Engineer: What surface does this nanobody cover on its target, a phosphoesterase from Bacillota? Here are the sequences, each numbered straight through with no antibody numbering scheme.

Target: MKILVVSDTHRYQGNFYELLETLDDIDYVIHCGDVEGCEDEMESVCNVPFVAVAGNNDWCSFLPRERVLELCGHRIFVTHGHMYNVSSGLWRIIDEAKDRECDIALFGHTHRPTYSTDGKLQIMNPGSISLPRQSSGKPTYGILELKEDGNAVCELHEME

Starting nanobody: QVQLQESGGGLVQAGGSLRLSCAASERTSRLMVMGWFRQGPGKEREFAAAILLWNGRTYYADSVKGRFTISRDNDKNTVYLQMNSLKPDDTAVYYCAAATKLGRRRRYDASQYDYWGQGTQVTVSS

Structure prediction before any mutation:
């Protein structure tokens, strides 16, 4: 199973649509928050499951603030991250993911792509596909591949 | 439900031009892609052109590249196919097609489109 992980679209969905049109064999889409009212539009164009969480700018949304997804034998914690102060470090999100018995944690908020591990836990922020803040200035996304052997591979990508 | 209506077909001499139109009506979903397919006598339906409605990027079959131009009028939910330098081999029923979903990489493949018009006949005489 190949999962597209995006975050922080902030009403600027053009690059997200380009990813959906051009990427191969995407089976699932996870959006880590700050959709700003565009979640129904983004879901409506997907031909695969689309799930999202509410970010700090989604104060009028019915989206849940966080999710635990069970896919291919993995427990995946999905949050925007603002409630765990992820700009100052990852220890709170790590603790919460472990308390929920997750082996993968996905977050956003910082607009900076990030990958880290803590034991068996993998932690990934795809950065922003729309409003990147890392020095390259390129839109970013993540790919989470859940393999048949039970391994999970996280990859961070920049759009060209 | 999306309903697509083609117009602008007809009889034309080789080397001539026609402009096809496709109007989308009573939409409940945002259209993301529109395109044109054609089916000649005794042939399979084949791709001619497509346009991505969110950024304006266009795609053409090699057989029509340089002669056909796809365009859109966002104010009227209408897509056009300008066909120049027409050849007898361009004789076909031309179908408008549309999709509301992305993640379908083969815009040349008719199975990637959810909605179809009834078709308009184009006949190019020698």
């Amino acid at each position: 199973m190949k999962i597209l992980v995006v975050s922080d679209t902030h009403r600027y969905q053009g690059n997200f649509y380009e990813l959906l049109e051009t990427l191969d064999d995407i089976d699932y889409v996870i959006h880590c928050g700050d959709v700003e009212g565009c979640e129904d539009e983004m879901e409506s164009v997907c031909n695969v499951p689309f799930v999202a969480v509410a970010g700090n700018n989604d104060w009028c949304s019915f989206l849940p603030r966080e999710r635990v997804l069970e896919l291919c034998g993995h427990r995946i914690f999905v949050t925007h991250g603002h409630m765990y102060n992820v700009s100052s470090g990852l220890w709170r999100i790590i603790d919460e993911a472990k308390d929920r018995e997750c082996d993968i944690a996905l977050f956003g908020h910082t607009h900076r792509p990030t990958y880290s591990t803590d034991g068996k836990l993998q932690i990934m922020n795809p950065g922003s596909i729309s409003l990147p803040r890392q020095s390259s200035g390129k839109p970013t996304y993540g790919i989470l591949e859940l393999k048949e052997d039970g391994n999970a591979v996280c990859e961070l990508h920049e759009m060209e | 439900q999306v309903q697509l209506q083609e117009s602008g077909g007809g009889l034309v001499q080789a080397g001539g031009s026609l402009r096809l139109s496709c109007a989308a009506s009573e939409r409940t979903s945002r259209l993301m892609v529109m395109g044109w397919f054609r089916q000649g006598p005794g042939k399979e339906r084949e791709f001619a052109a497509a346009i991505l409605l969110w950024n304006g990027r266009t795609y053409y079959a090699d057989s029509v590249k340089g002669r056909f131009t796809i365009s859109r009028d966002n104010d009227k939910n209408t897509v056009y196919l300008q066909m120049n330098s027409l050849k007898p081999d361009d004789t076909a029923v031309y179908y408008c097609a549309a999709a509301t979903k992305l993640g379908r990489r083969r815009r040349y493949d008719a199975s990637q489109y959810d909605y179809w018009g009834q078709g308009t006949q184009v006949t190019v005489s020698s």

Analyst: It covers two helical stretches and the loops that follow them. The target offers acidic side chains there, including Glu18, Glu21 and Asp24, beside a hydrophobic patch of Tyr17, Leu20 and Val45. All structures and binding effects here are computed, not measured, and may be mistaken.

Engineer: What happens if we change the binder's tyrosine 59 to leucine?

Analyst: The variant ranks better and becomes the current lead. Neither side chain at this CDR2 position keeps a steady contact with the target. The binder's Gly103 gains a backbone hydrogen bond to target Glu21, but the contacts don't show how the change would cause that.

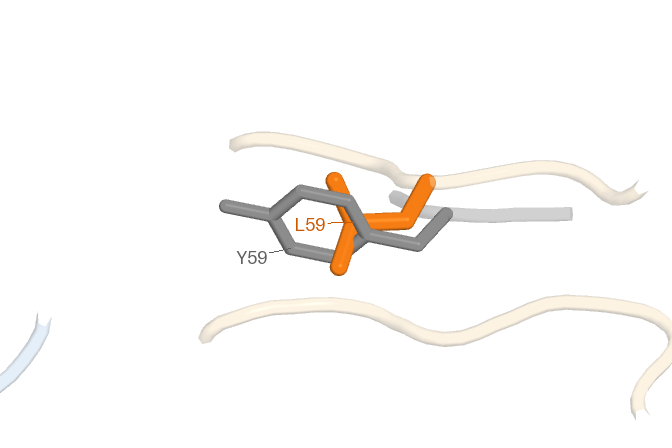
Tyrosine 59 to leucine, with the old side chain gray, the new one orange, and no target residue (blue in these close-ups) near enough to draw. The close-ups each come from a single predicted structure, whose polar contacts are dashed; the discussion ignores those that don't recur across predictions.

Engineer: And alanine 99 to arginine, in CDR3?

Analyst: Predicted binding is improved, so Arg99 joins Leu59 in the current lead. Alanine has no steady contact, whereas the long, positive arginine forms a salt bridge with target Glu21. The binder's Arg107 also packs against that glutamate now, while its Arg105 loses a bridge to target Asp24. The extra charge pairing at Glu21 probably outweighs that loss.

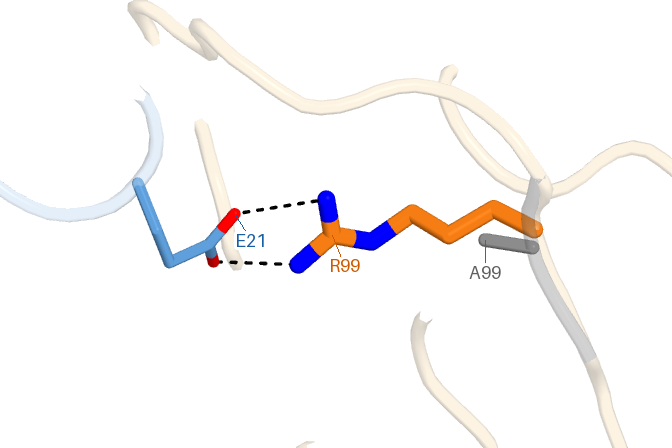
Alanine 99 to arginine, shown with target Glu21.

Engineer: Next door, what about threonine 100 to glutamate?

Analyst: It ranks about the same, and the current lead keeps threonine. Both side chains only graze target Ser44 and Val45, which may be why an added negative charge matters little here.

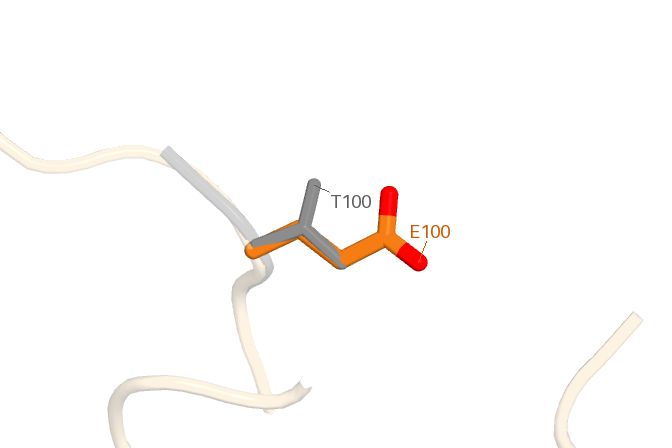
Threonine 100 to glutamate, with no target residue near enough to draw.

Engineer: How does arginine 107 to threonine fare?

Analyst: Predicted binding is reduced, so the arginine stays. From CDR3, Arg107 forms a salt bridge with target Glu21, packs against it and hydrogen-bonds to its backbone. Threonine still hydrogen-bonds to Glu21 but loses the bridge and the packing. A short, neutral side chain seems an incomplete substitute.

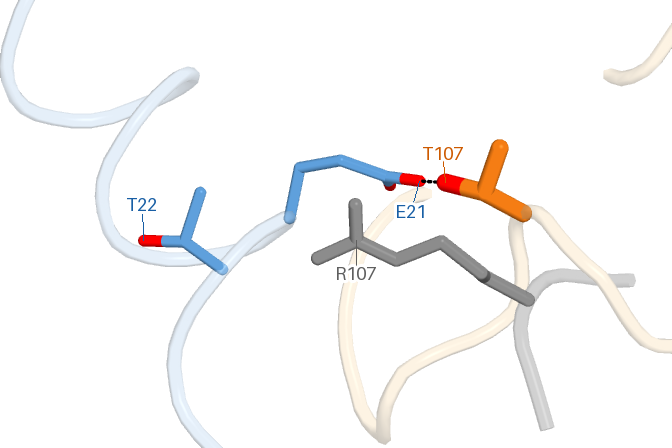
Arginine 107 to threonine, beside target Glu21 and Thr22.

Engineer: Suppose we change arginine 99 to tyrosine.

Analyst: That ranks worse than the current lead and is dropped. The salt bridge to target Glu21 becomes a hydrogen bond, and the binder's Leu102 stops packing against target Val45. Tyrosine reaches the glutamate but cannot balance its charge, which likely accounts for part of the decline.

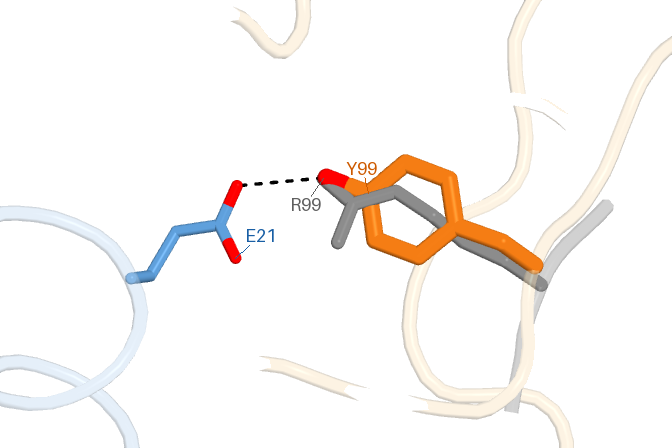
Arginine 99 to tyrosine, shown with target Glu21.

Engineer: Over in CDR2, what does arginine 57 to serine do?

Analyst: It reduces predicted binding, and we keep Arg57. The arginine forms a salt bridge with target Glu18, while the small serine has no steady contact. The binder's Asn55 also loses its hydrogen bond to Glu18, so that glutamate gives up two partners at once.

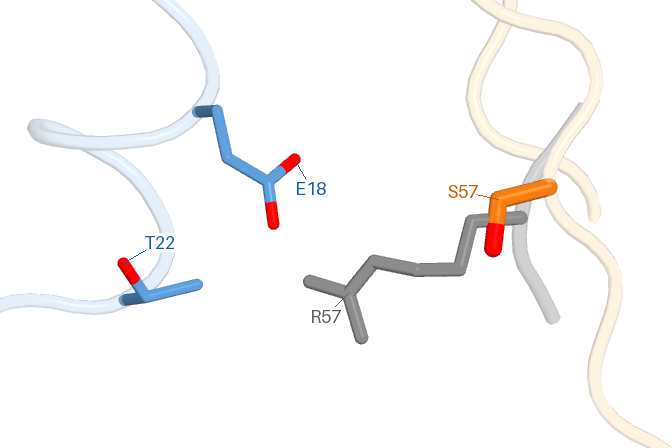
Arginine 57 to serine, near target Glu18 and Thr22.

Engineer: What about lysine 101 to isoleucine?

Analyst: Predicted binding is essentially unchanged, so the current lead stands. This CDR3 lysine hydrogen-bonds to the backbone of target Ser44 and packs against Val45 and Asn47. Isoleucine keeps the packing without the hydrogen bond, suggesting that neither that bond nor the positive charge is essential.

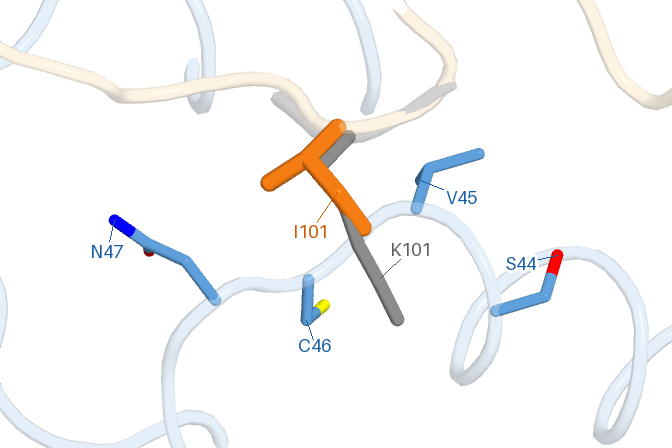
Lysine 101 to isoleucine, alongside target Ser44, Val45, Cys46 and Asn47.

Engineer: And glycine 103 to arginine?

Analyst: This variant ranks worse, so glycine remains. Gly103, in CDR3, makes a backbone-to-backbone hydrogen bond with target Leu20. Arginine gives that up for hydrogen bonds to target Glu21, Thr22 and Leu23, packing against Glu21 and a salt bridge with Asp24. Meanwhile the binder's Arg107 loses its bridge and packing with Glu21. The new contacts seem to come at the expense of more useful ones.

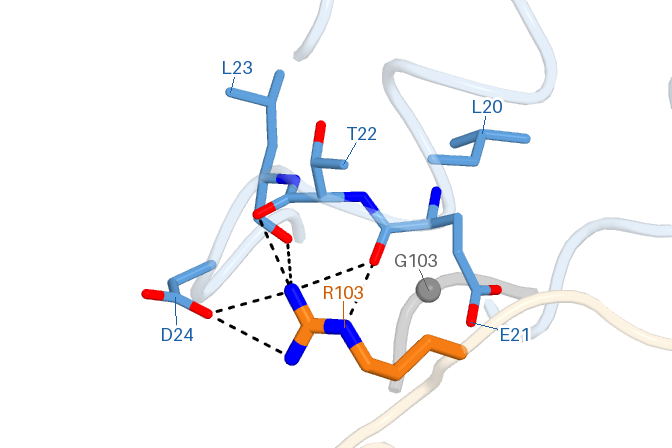
Glycine 103 to arginine, with the old binder laid onto the new pose and target Leu20, Glu21, Thr22, Leu23 and Asp24 drawn.

Engineer: How about glycine 103 to leucine?

Analyst: Predicted binding is reduced here too, and the change is set aside. Leucine keeps the backbone bond to target Leu20 and adds packing against Leu20, Ile26 and Val48, so the contacts don't explain the result. Since both replacements do worse, the loop may need glycine's small size or backbone freedom.

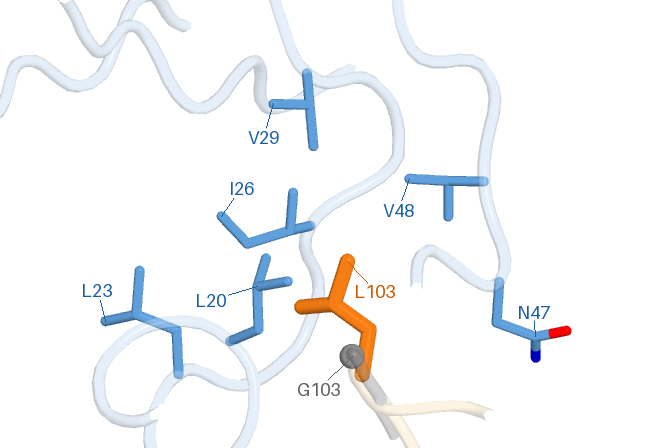
Glycine 103 to leucine, among target Leu20, Leu23, Ile26, Val29, Asn47 and Val48.

Engineer: Further along CDR3, what comes of alanine 110 to proline?

Analyst: It ranks better, and the current lead now carries Leu59, Arg99 and Pro110. Neither alanine nor proline has a steady target contact. Proline restricts the backbone and might steady the loop in a useful shape, but that is only an inference.

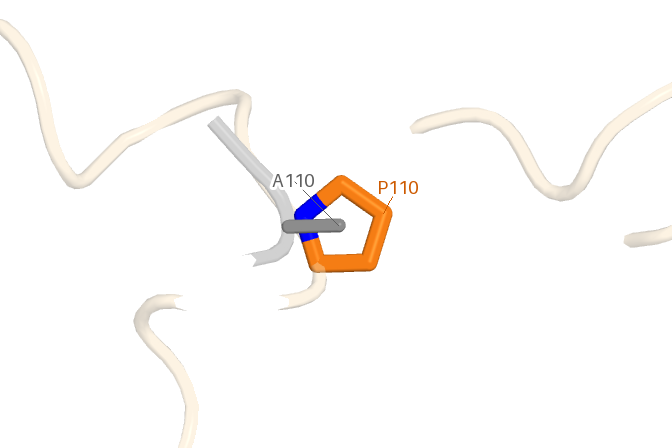
Alanine 110 to proline, with no target residue within drawing range.

Engineer: What if leucine 52 goes to valine?

Analyst: Predicted binding is sharply reduced, so leucine stays. This CDR2 residue packs against target Glu21, and valine, one carbon shorter, makes no steady contact. A glutamate has a nonpolar stem as well as a charged tip, and leucine may have the reach and shape to lie against it.

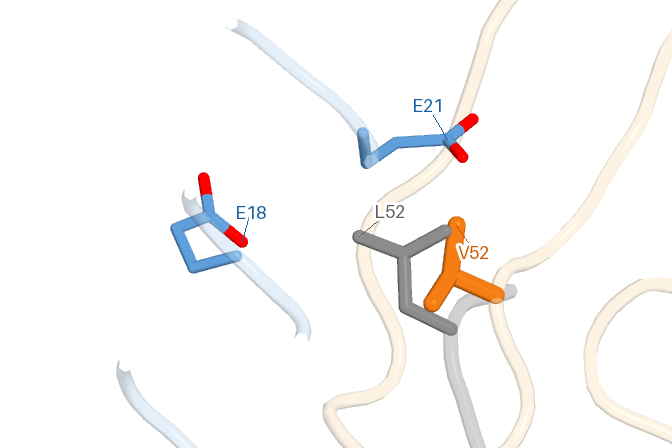
Leucine 52 to valine, shown with target Glu18 and Glu21.

Engineer: How does leucine 102 to phenylalanine compare?

Analyst: It ranks far worse and is not kept. Leu102, in CDR3, packs against target Tyr17, Leu20 and Val45 and shares a backbone hydrogen bond with Val45. Phenylalanine retains all that and adds contacts with target Glu21 and Asn47. The binder's Arg104 gains contacts with target Asp25, Asp27 and Val48, while its Arg105 loses a salt bridge to Asp25. Those contacts alone don't account for so large a drop, though the bulkier ring may push the loop into a poorer arrangement.

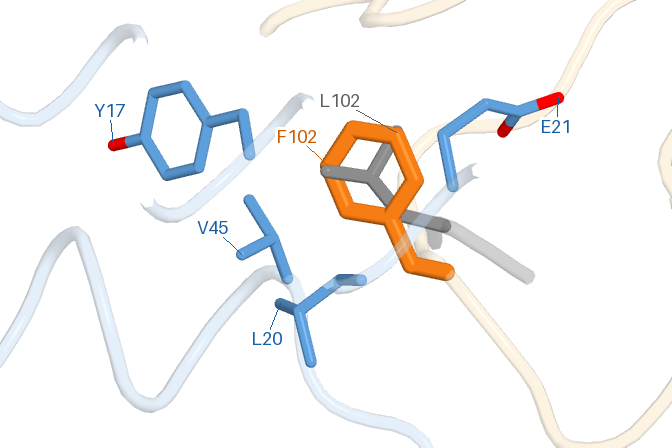
Leucine 102 to phenylalanine, with target Tyr17, Leu20, Glu21 and Val45.

Engineer: And tryptophan 54 to asparagine?

Analyst: Predicted binding is greatly reduced, and the current lead keeps its tryptophan. From CDR2, the broad ring lies against target Gly14, Tyr17, Glu18 and Glu21, and the residue hydrogen-bonds to the Gly14 backbone. Asparagine keeps only the Tyr17 contact. The binder's Arg57 gains packing against Glu18, but that apparently cannot replace so much coverage of the helix.

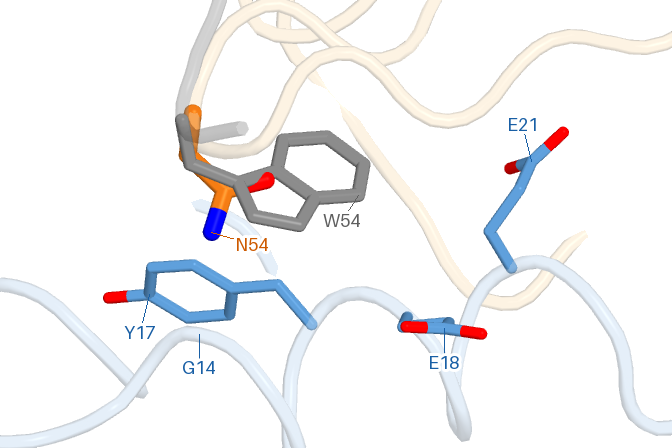
Tryptophan 54 to asparagine, against target Gly14, Tyr17, Glu18 and Glu21.

Engineer: What does lysine 101 to aspartate give?

Analyst: A variant that ranks far worse, so lysine stays. Aspartate packs against target Val45 and Asn47 but loses lysine's hydrogen bonds to the Ser44 and Cys46 backbone. The binder's Leu102 loses its packing with Val45, while its Arg57 gains some with Glu18. Isoleucine is tolerated without hydrogen bonding, so the likelier problem is a negative charge beside backbone carbonyls on an already acidic surface.

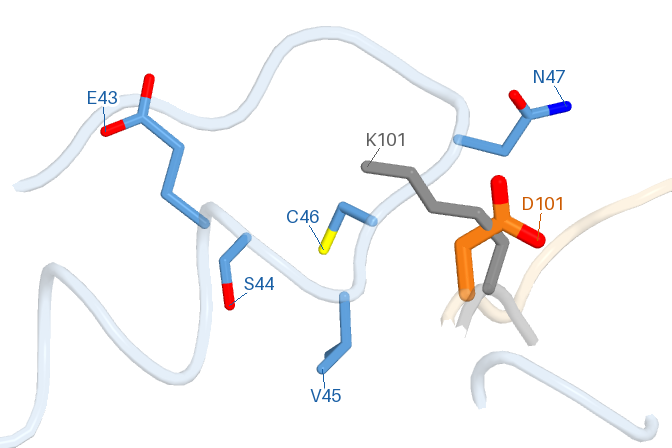
Lysine 101 to aspartate, near target Glu43, Ser44, Val45, Cys46 and Asn47.

Engineer: In CDR1, what about methionine 32 to leucine?

Analyst: Predicted binding is much reduced, and methionine is retained. Met32 packs against both Tyr17 and Val45 on the target, while leucine touches only Val45. The binder's Leu102 also loses its Val45 contact. Methionine's longer, unbranched side chain probably spans this patch in a way the branched leucine cannot.

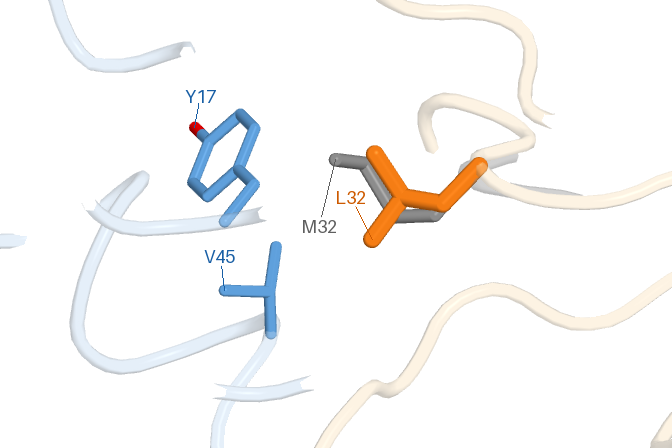
Methionine 32 to leucine, shown with target Tyr17 and Val45.

Engineer: And leucine 52 to histidine?

Analyst: This ranks far worse, leaving the current lead as it is. Where leucine packs against target Glu21, histidine only brushes Glu18 and Glu21. The binder's Arg107 loses its packing and its hydrogen bond to the Glu21 backbone, although its Leu102 gains a backbone bond to target Asn47. Together with valine, this suggests the site needs leucine's particular nonpolar shape.

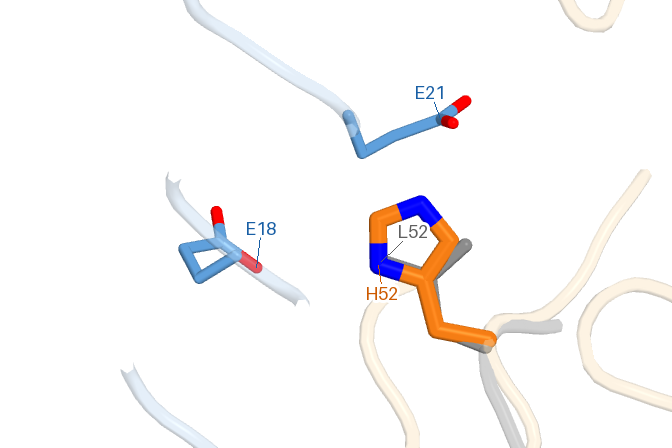
Leucine 52 to histidine, beside target Glu18 and Glu21.

Engineer: What happens with arginine 99 to threonine?

Analyst: Predicted binding is strongly reduced, so Arg99 stays. Threonine makes no steady contact, and the salt bridge to target Glu21 disappears. The binder's Arg107 again loses its packing and backbone contact with Glu21. Its Arg105 trades a bridge to target Asp25 for hydrogen bonds to the Glu21 and Thr22 backbone, and its Leu102 gains a backbone bond to Asn47. Alanine, tyrosine and threonine all trail arginine here, which points to a need for both reach and positive charge.

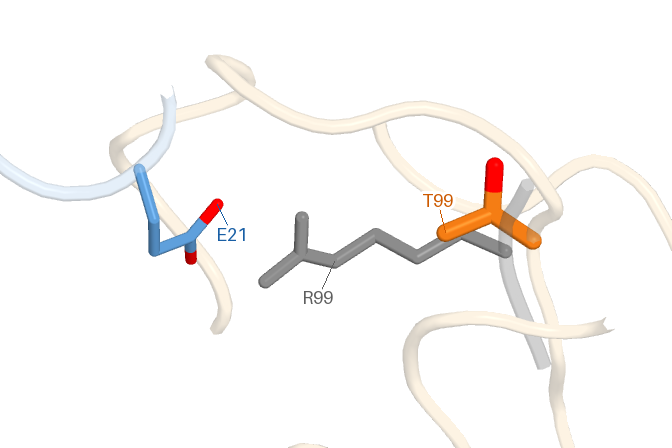
Arginine 99 to threonine, shown with target Glu21.

Engineer: Which design comes out best overall?

Analyst: The one combining tyrosine 59 to leucine, alanine 99 to arginine and alanine 110 to proline. It ranks far better than the start, though its predicted interface carries only moderate confidence.

Final nanobody: QVQLQESGGGLVQAGGSLRLSCAASERTSRLMVMGWFRQGPGKEREFAAAILLWNGRTLYADSVKGRFTISRDNDKNTVYLQMNSLKPDDTAVYYCAARTKLGRRRRYDPSQYDYWGQGTQVTVSS

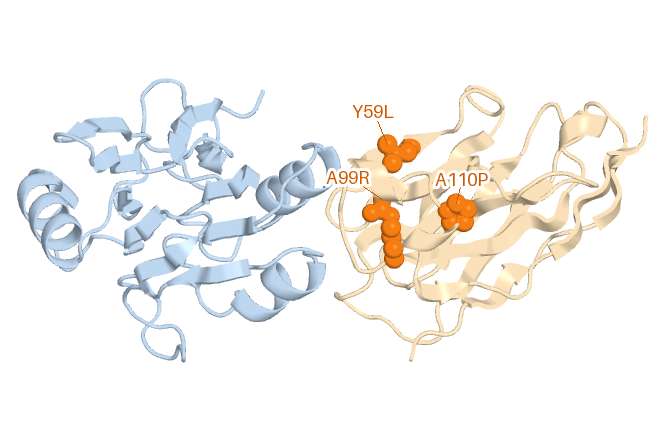
The whole final complex, with the target pale blue, the binder pale orange and the side chains that differ from the start as orange spheres.

Engineer: So what does this target want from a binder?

Analyst: The predictions favor long, positive side chains facing its glutamates: binder Arg99 and Arg107 at target Glu21, and Arg57 at Glu18. They also favor closely fitted packing, with binder Trp54 across the helix, Leu52 against Glu21, and Met32 and Leu102 on the patch around target Tyr17 and Val45. Without steady contacts of their own, binder Leu59 and Pro110 are preferred too, while position 100 tolerates glutamate and position 101 tolerates isoleucine.

In the binder, the predictions argue against aspartate at 101, bulky replacements for Gly103, and neutral replacements for those three arginines. Even similar hydrophobic side chains fare badly at 32, 52 and 102, and extra contacts do not by themselves mean better predicted binding.